# Fitting a nanobody to a HicA family toxin

How do you grip a surface where long, flexible, charged side chains surround a few nonpolar ones? Charges offer salt bridges but are costly to pull out of water, while nonpolar patches need a close fit. That is the problem at this strand, helix and loop site on a type II toxin-antitoxin system HicA family toxin from an Anaerolineales bacterium.

Target: MTQQEKLRRRLEQTPKTIRFEDIDRLLKAHGFQVRQPRSGSSHHFYKRGRIAVSVPRRRPYVLPIYVKLVLEAIDRAEKEANDD

Starting nanobody: DVQLVESGGGLVNPGGSLRLSCAASGRDSSRYTTGWFRQAPGKEREFVVAISKDGITHDAVSLEGRFTISRDNAKNTVYLQINSLRPEDTAVYYCASVYLVGSGGPFDEELYAYWGQGTLVTVSS

Predicted structure:
Amino acid sequence: MTQQEKLRRRLEQTPKTIRFEDIDRLLKAHGFQVRQPRSGSSHHFYKRGRIAVSVPRRRPYVLPIYVKLVLEAIDRAEKEANDD
Amino acid sequence: DVQLVESGGGLVNPGGSLRLSCAASGRDSSRYTTGWFRQAPGKEREFVVAISKDGITHDAVSLEGRFTISRDNAKNTVYLQINSLRPEDTAVYYCASVYLVGSGGPFDEELYAYWGQGTLVTVSS
């Protein structure tokens, strides 16, 4: 199992223990490019092709809802890349 | 693939109103975040207003609420209502769209994947 696959599995299985840095690493491994947040925003934007996802930075862990949104964004981006 | 076509630009008097349209083809625009940007002569393109796929709107504070965005899902069209037009509103207006996962603020033009060709609004001095 690759490091990328292990990281994704952690997001799926233990979403309550996922740090922002884990999300950042997984999104980048899937080809997303990060944009720095605007002044006053806690959200970081990640973009790949037609797909963008907004993830707030939170310590120590990201809320599980955003872990699920990140997985959705990755799946959508991979599906659109294959459909093209 | 989504194609966006703006319409409704033209010459208007100060204090007037104008409604711009952004018709989408290809994919259902209600699944996308749609934003309006504008570029005045000699200036950088700037954010005006956006509507997310869940209907939440975001507007630029500096525009004092004069710009209202709405969506007509039956026509696959997004509208920009501009009220109390001023000469400084003269610009080319662009619509743009992106599939934004989550509900963060859609202010950065680099987030957007699809862009229309623009429609010119001229407010007489």
């Amino acid at each position: 199992m690759t490091q990328q696959e292990k990281l994704r599995r952690r997001l799926e299985q233990t979403p309550k223990t996922i740090r922002f840095e884990d999300i950042d690493r997984l999104l980048k491994a899937h080809g997303f490019q990060v944009r720095q947040p605007r002044s006053g925003s806690s959200h970081h934007f990640y973009k790949r092709g037609r797909i963008a996802v907004s993830v707030p930075r939170r310590r120590p862990y990201v809320l599980p809802i955003y872990v699920k949104l990140v997985l959705e964004a990755i799946d959508r981006a991979e599906k659109e890349a294959n459909d093209d | 693939d989504v194609q966006l076509v703006e319409s409704g630009g033209g010459l208007v008097n100060p204090g007037g109103s104008l409604r711009l349209s952004c018709a989408a083809s290809g994919r259902d625009s209600s699944r996308y975040t749609t934003g309006w940007f504008r570029q005045a002569p000699g200036k950088e393109r700037e954010f005006v207003v956006a509507i997310s796929k869940d209907g939440i709107t975001h507007d630029a504070v500096s525009l004092e609420g004069r710009f209202t965005i709405s969506r007509d899902n039956a026509k696959n069209t997004v509208y920009l209502q501009i009220n109390s037009l001023r000469p400084e509103d003269t610009a080319v207006y662009y619509c743009a769209s992106v599939y934004l996962v989550g509900s963060g603020g859609p202010f950065d033009e680099e987030l957007y994947a699809y862009w229309g060709q623009g429609t010119l609004v001229t407010v007489s001095s």

Every structure and outcome here is a computed prediction, and none has been measured experimentally. Numbering runs sequentially along each chain, without an antibody scheme. Each mutant is compared with the working design, the best so far.

## 1. Gly104Ile and Pro106Met

This CDR3 pair comes out ahead in the prediction and becomes the working design. The starting nanobody has no reliable placement on the toxin, but Ile104 now rests against the target's His43, Ser54 and Tyr66. Met106 makes no consistent contact. The new packing may help, though removing glycine and proline also changes how the loop can bend, so neither mutation can claim the credit.

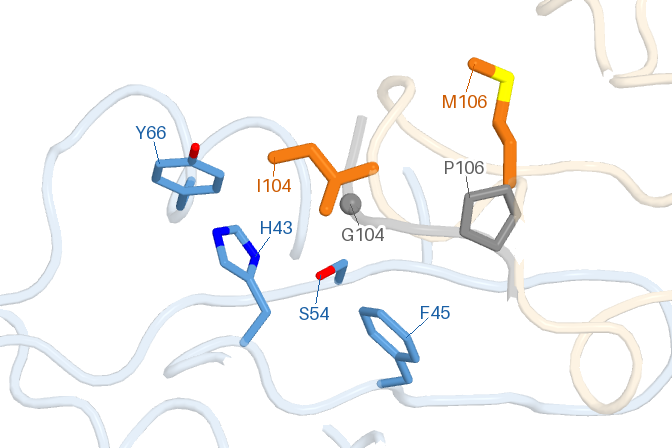
Gly104Ile and Pro106Met near target His43, Phe45, Ser54 and Tyr66, with old side chains gray, new ones orange and target residues blue. Only one of the repeated predictions is pictured each time, with dashes for its possible hydrogen bonds; the text counts only contacts that most of the models share.

## 2. Gly105Glu

Glutamate at this CDR3 position comes out behind in the prediction. Gly105 only grazes the target's Phe45, and the mutant cannot be placed with confidence. A long, charged side chain may fit poorly beside that ring.

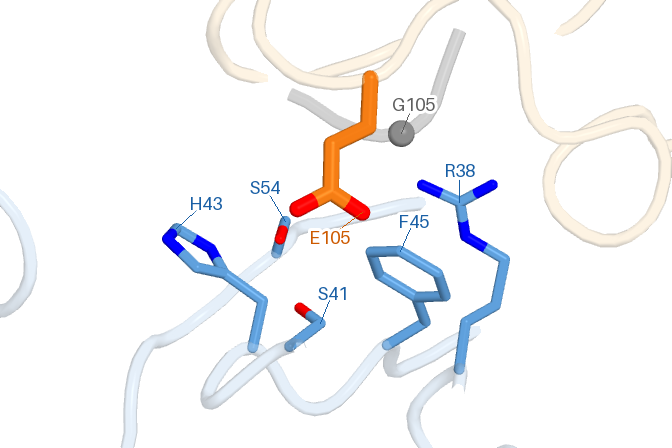
Gly105Glu with target Arg38, Ser41, His43, Phe45 and Ser54.

## 3. Val98Asp and Phe107Asn

The prediction puts these CDR3 mutations far behind, with no dependable binding mode. Val98 only brushes the target's Arg50 and Ala52, and Phe107 has no lasting contact at this stage, so lost contacts explain little. Either nonpolar residue might be supporting the loop itself.

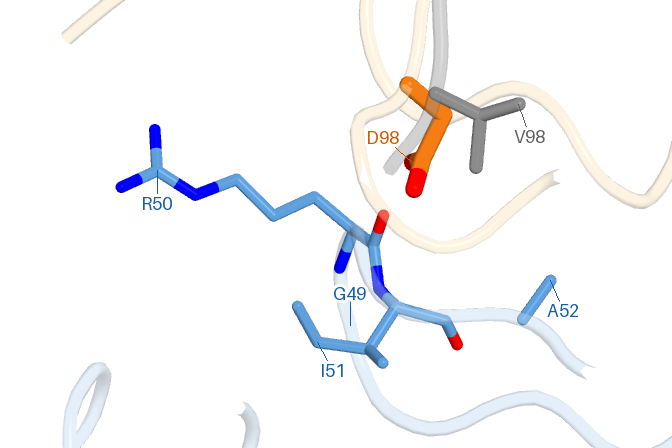
Val98Asp, laid onto the earlier design's pose, with target Gly49, Arg50, Ile51 and Ala52.

## 4. Asp108Asn

Asp108Asn, in CDR3, comes out far ahead in the prediction and is kept. Aspartate forms a salt bridge with the target's Arg35 and leans on its Phe45. Asparagine instead hydrogen-bonds to the Arg35 backbone and lies against target Pro37. Binder Phe107 also reaches that proline, and framework Glu44 pairs with target Arg38.

Meanwhile, binder Glu110 loses its salt bridge to Arg35, and both it and Leu111 lose backbone hydrogen bonds to target Lys47. The amide, which can donate hydrogen bonds as a carboxylate cannot, seems to seat the loop well enough to outweigh those losses.

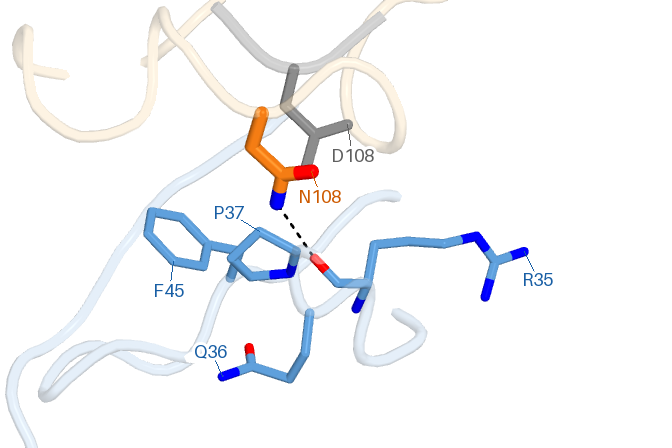
Asp108Asn with target Arg35, Gln36, Pro37 and Phe45.

## 5. Tyr32Phe and Glu110Arg

Together these come out ahead in the prediction, and both join the working design. In CDR1, Phe32 still lies against the target's Arg50 but lacks tyrosine's hydrogen bond to it. In CDR3, Arg110 keeps glutamate's packing against target Arg35 despite the like charge.

Binder Arg27 gains a backbone hydrogen bond to Arg50, and binder Asp28 gains a salt bridge to it while nearing the like-charged target Glu80. Binder Tyr112 loses its backbone bond to target Lys47. Closer CDR1 engagement may explain the gain, but the mutations' shares cannot be separated.

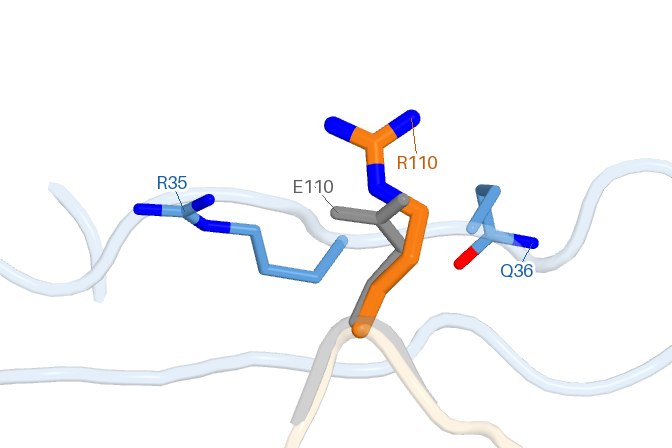
Glu110Arg with target Arg35 and Gln36.

## 6. Arg110His

Histidine comes out level in the prediction, so Arg110 stays. His110 still rests on the target's Arg35 without the like-charge pairing, and binder Arg45 adds a backbone hydrogen bond to target Arg38. A positive charge at 110 appears neither necessary nor very costly.

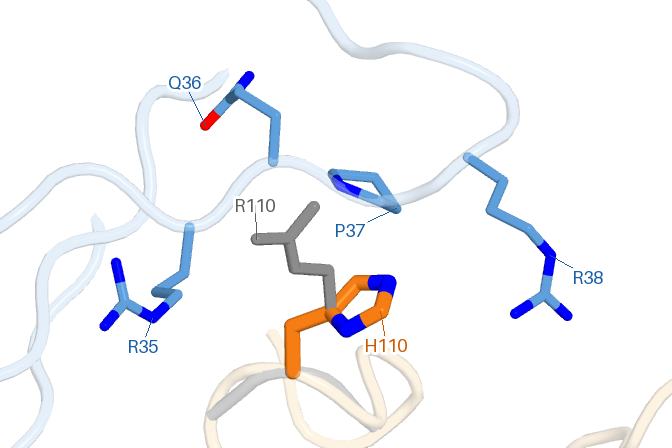
Arg110His with target Arg35, Gln36, Pro37 and Arg38.

## 7. Phe32Leu and Gly105Ser

This mutant falls far behind in the prediction. Leu32 hardly reaches the target's Arg50, where the flat ring sat well. Ser105 gains hydrogen bonds to target His43 and Ser54 and presses on Phe45, but binder Ile104 loses its hold on the first two. The salt bridge from binder Glu44 to target Arg38 also goes. Despite new contacts elsewhere, either losing the ring or displacing Ile104 could account for the drop.

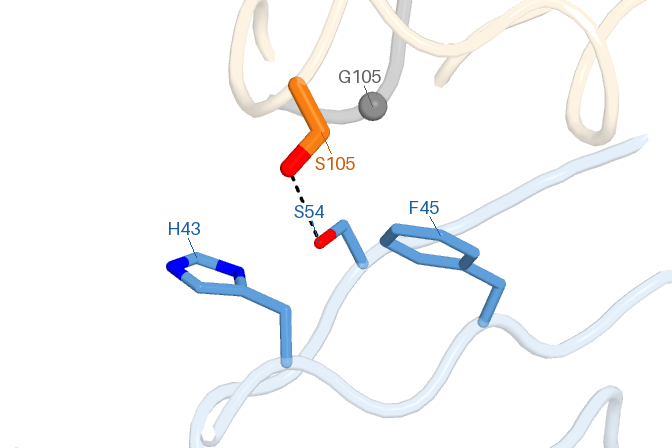
Gly105Ser with target His43, Phe45 and Ser54.

## 8. Asn108Tyr

Tyr108 comes out behind in the prediction. It spreads over the target's Arg35, Gln36, Pro37 and Phe45, and the backbone hydrogen bond moves from Arg35 to Gln36. Binder Phe107 loses Pro37, suggesting that the larger residue gains contact at its neighbor's expense.

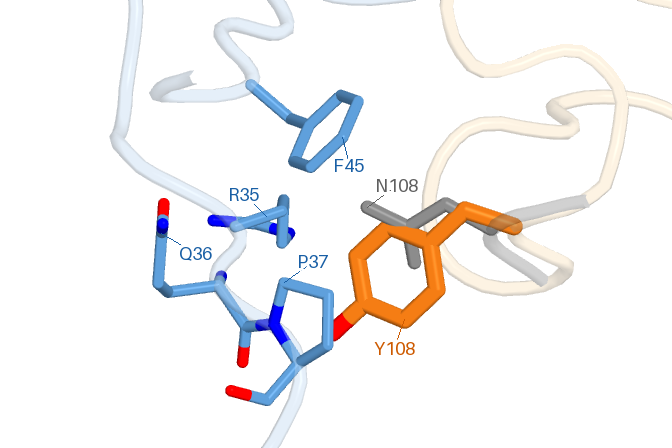
Asn108Tyr with target Arg35, Gln36, Pro37 and Phe45.

## 9. Leu100Thr and Tyr112Ser

These CDR3 mutations leave the design far behind in the prediction, its placement uncertain. Leu100 covers the target's Ala52, while Tyr112 only skims target Lys47. Smaller, polar replacements may remove both interface packing and support within the loop.

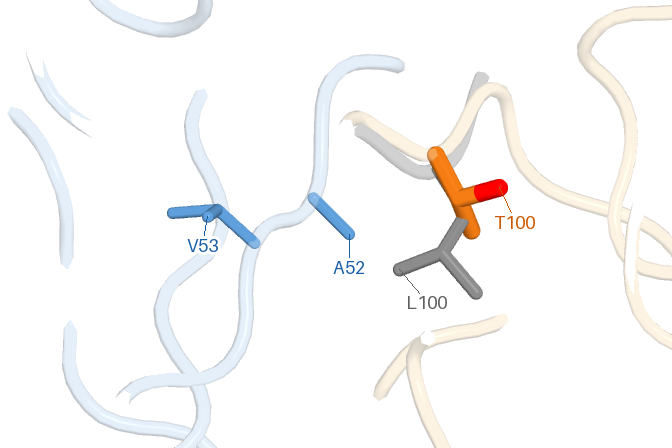
Leu100Thr with target Ala52 and Val53.

## 10. Asn108Ser

With serine at 108, the design comes out far behind in the prediction. Ser108 touches the target's Phe45 but gives up the Arg35 backbone bond and Pro37. Binder Phe107 loses both Pro37 and Phe45, and Ile104 loses its backbone bond to target Ser54, although Tyr112 regains one to target Lys47. Serine is probably too short to stand in for the amide.

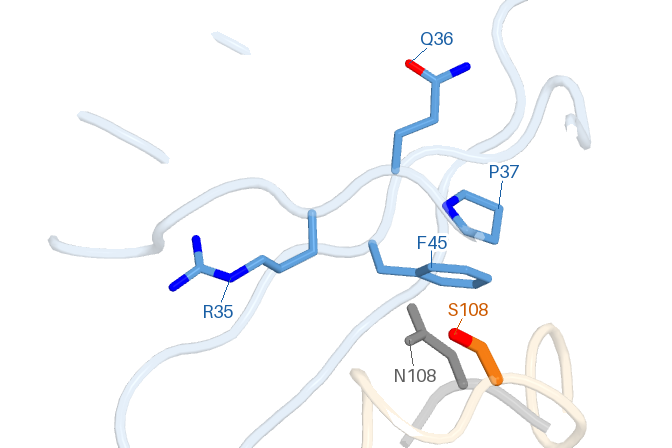
Asn108Ser with target Arg35, Gln36, Pro37 and Phe45.

## 11. Arg31Trp and Val101Leu

The pair ends up behind in the prediction. In CDR1, Trp31 removes a like-charge encounter with the target's Arg76 but scarcely contacts it. In CDR3, Leu101 keeps valine's main-chain bond to target Ala52 and its packing on Val53, Glu72 and Ala73, but loses Leu69. Valine may fit this spot between strand and helix better, though tryptophan could also be responsible.

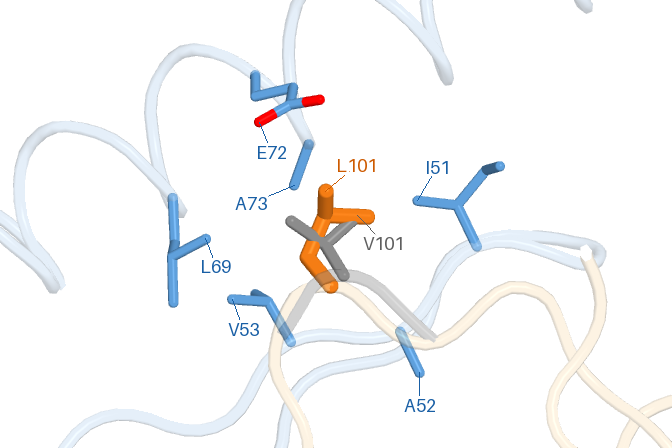
Val101Leu with target Ile51, Ala52, Val53, Leu69, Glu72 and Ala73.

## 12. Asp28Pro and Leu111Gln

Here the mutant comes out far behind in the prediction and has no trustworthy docked position. In CDR1, proline cannot replace Asp28's salt bridges to the target's Arg50 and Arg76. In CDR3, glutamine puts a polar group where Leu111 nestles among target Arg35, Phe45 and Ala52. Either loss could be enough.

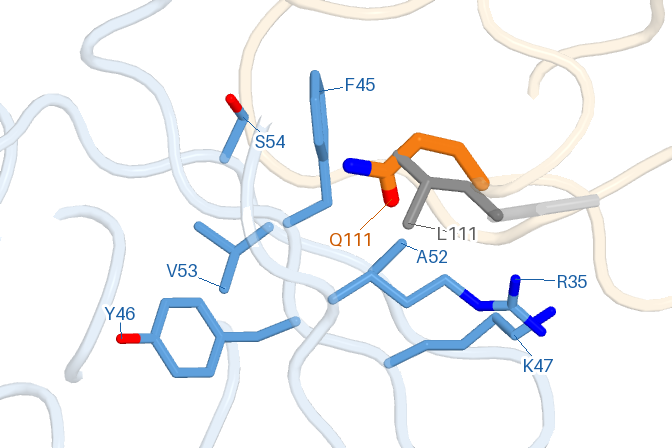
Leu111Gln with target Arg35, Phe45, Tyr46, Lys47, Ala52, Val53 and Ser54.

## 13. Ile104Leu and Gly105Ser

The prediction places this combination far behind. Leu104 keeps the target's His43 and reaches its Pro56 and Tyr66, but lets go of Ser54. Ser105 again bonds to His43 and Ser54 and contacts Phe45. Binder Asn108, Arg110 and Tyr112 gain contacts, but Glu44, Val101 and Phe107 lose target Arg38, Glu72 and Pro37, respectively. Both Ser105 mutants fare badly, which suggests that serine shifts the loop, although it is never tested alone.

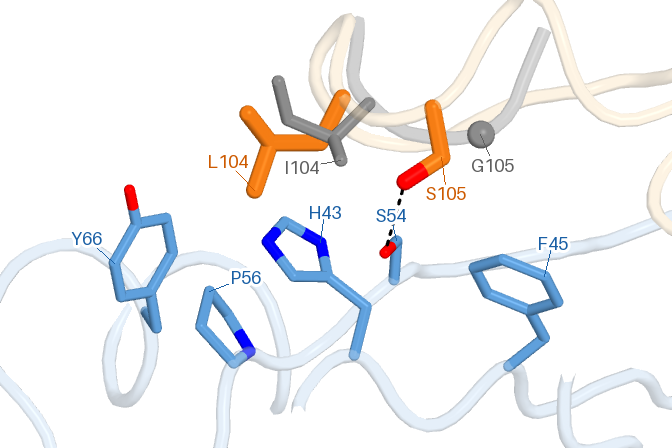
Ile104Leu and Gly105Ser with target His43, Phe45, Ser54, Pro56 and Tyr66.

## 14. Tyr99Met

Methionine at this CDR3 position comes out behind in the prediction. The main-chain bonds to the target's Arg50 and Ala52 survive, as does contact with Ile51, but the side chain trades target Arg76 for Arg50. Binder Arg27 and Asp28 lose their bonds to Arg50. The tyrosine ring may therefore help organize this corner, including CDR1.

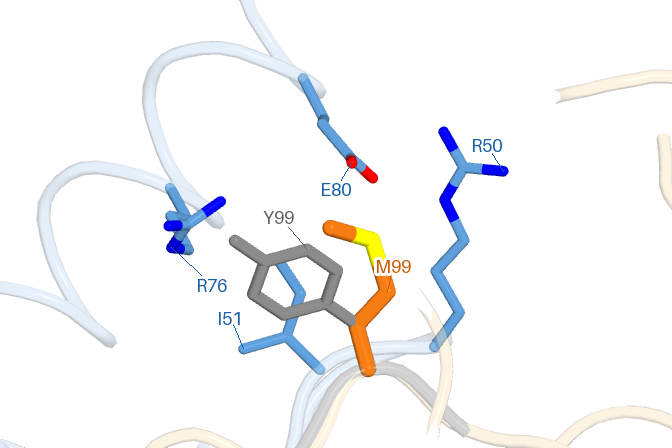
Tyr99Met with target Arg50, Ile51, Arg76 and Glu80.

## 15. Thr34Val and Ile104Asp

The prediction shows essentially no change, and neither mutation is kept. CDR1 position 34 has no stable target contact either way. Asp104 stays against the target's His43 and hydrogen-bonds to its Tyr66, while giving up Ser54. Position 104 apparently need not be hydrophobic, at least alongside Val34.

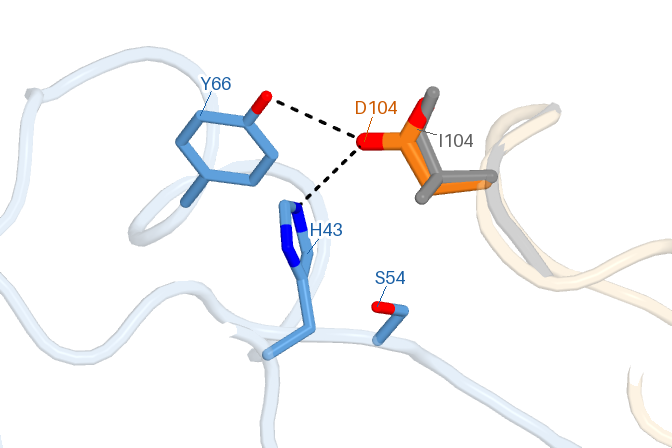
Ile104Asp with target His43, Ser54 and Tyr66.

## 16. Arg27Tyr and Ala113Asp

These mutations come out far behind in the prediction. In CDR1, Tyr27 loses arginine's backbone bond to the target's Arg50, along with the like-charge pairing. In CDR3, Asp113 swaps alanine's packing on Arg50 for a salt bridge to target Lys47. Binder Asp28 and Tyr99 also lose bonds to Arg50. The new salt bridge, and added packing by binder Ile104 and Asn108, seem poor compensation for unravelling that network.

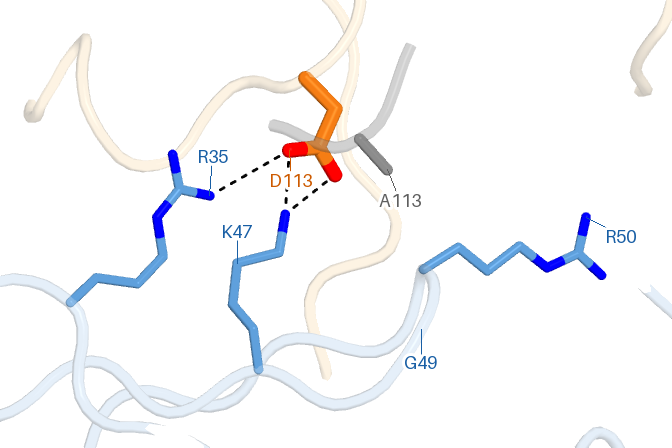
Ala113Asp with target Arg35, Lys47, Gly49 and Arg50.

## What the predictions favor

The best design is mutant 5, carrying Tyr32Phe, Gly104Ile, Pro106Met, Asp108Asn and Glu110Arg. It comes out far ahead of the start in the prediction, with a confidently modelled interface.

Final nanobody: DVQLVESGGGLVNPGGSLRLSCAASGRDSSRFTTGWFRQAPGKEREFVVAISKDGITHDAVSLEGRFTISRDNAKNTVYLQINSLRPEDTAVYYCASVYLVGSIGMFNERLYAYWGQGTLVTVSS

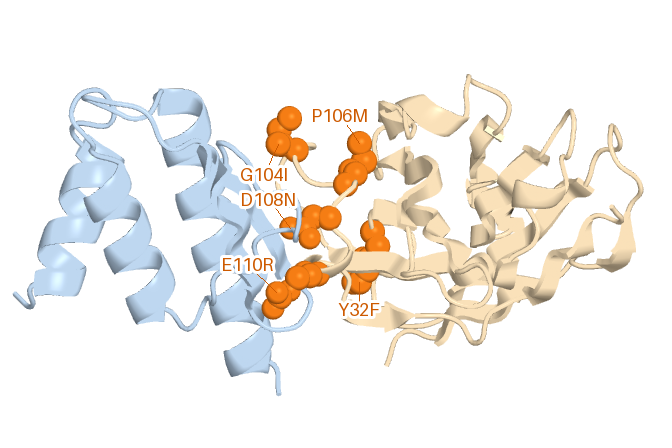
The final complex, with the target pale blue, the binder pale orange and side chains that differ from the start as orange spheres.

The predictions favor a CDR3 that pairs its main chain with the target's strand around Ala52, using an aromatic Tyr99 and a compact Val101, with nonpolar Leu100 and Leu111 alongside. At the target's Arg35 to Pro37 loop, they favor binder Asn108 over charged, shorter or bulkier options, with Phe107 covering target Pro37 and Phe45.

Target Arg50 is the other hub, met by binder Asp1, Arg27, Asp28, Phe32, Ala113 and Tyr114, a mix of acids, backbone bonding and packing. Binder Asp28 and Glu44 also pair with target Arg76 and Arg38, respectively. Binder positions 104 and 110 allow some variety, although many of the other preferences rest on paired mutations.

The predictions argue against replacing binder Gly105, making the nonpolar CDR3 residues polar, or adding a salt bridge or hydrogen bond that unseats neighboring contacts.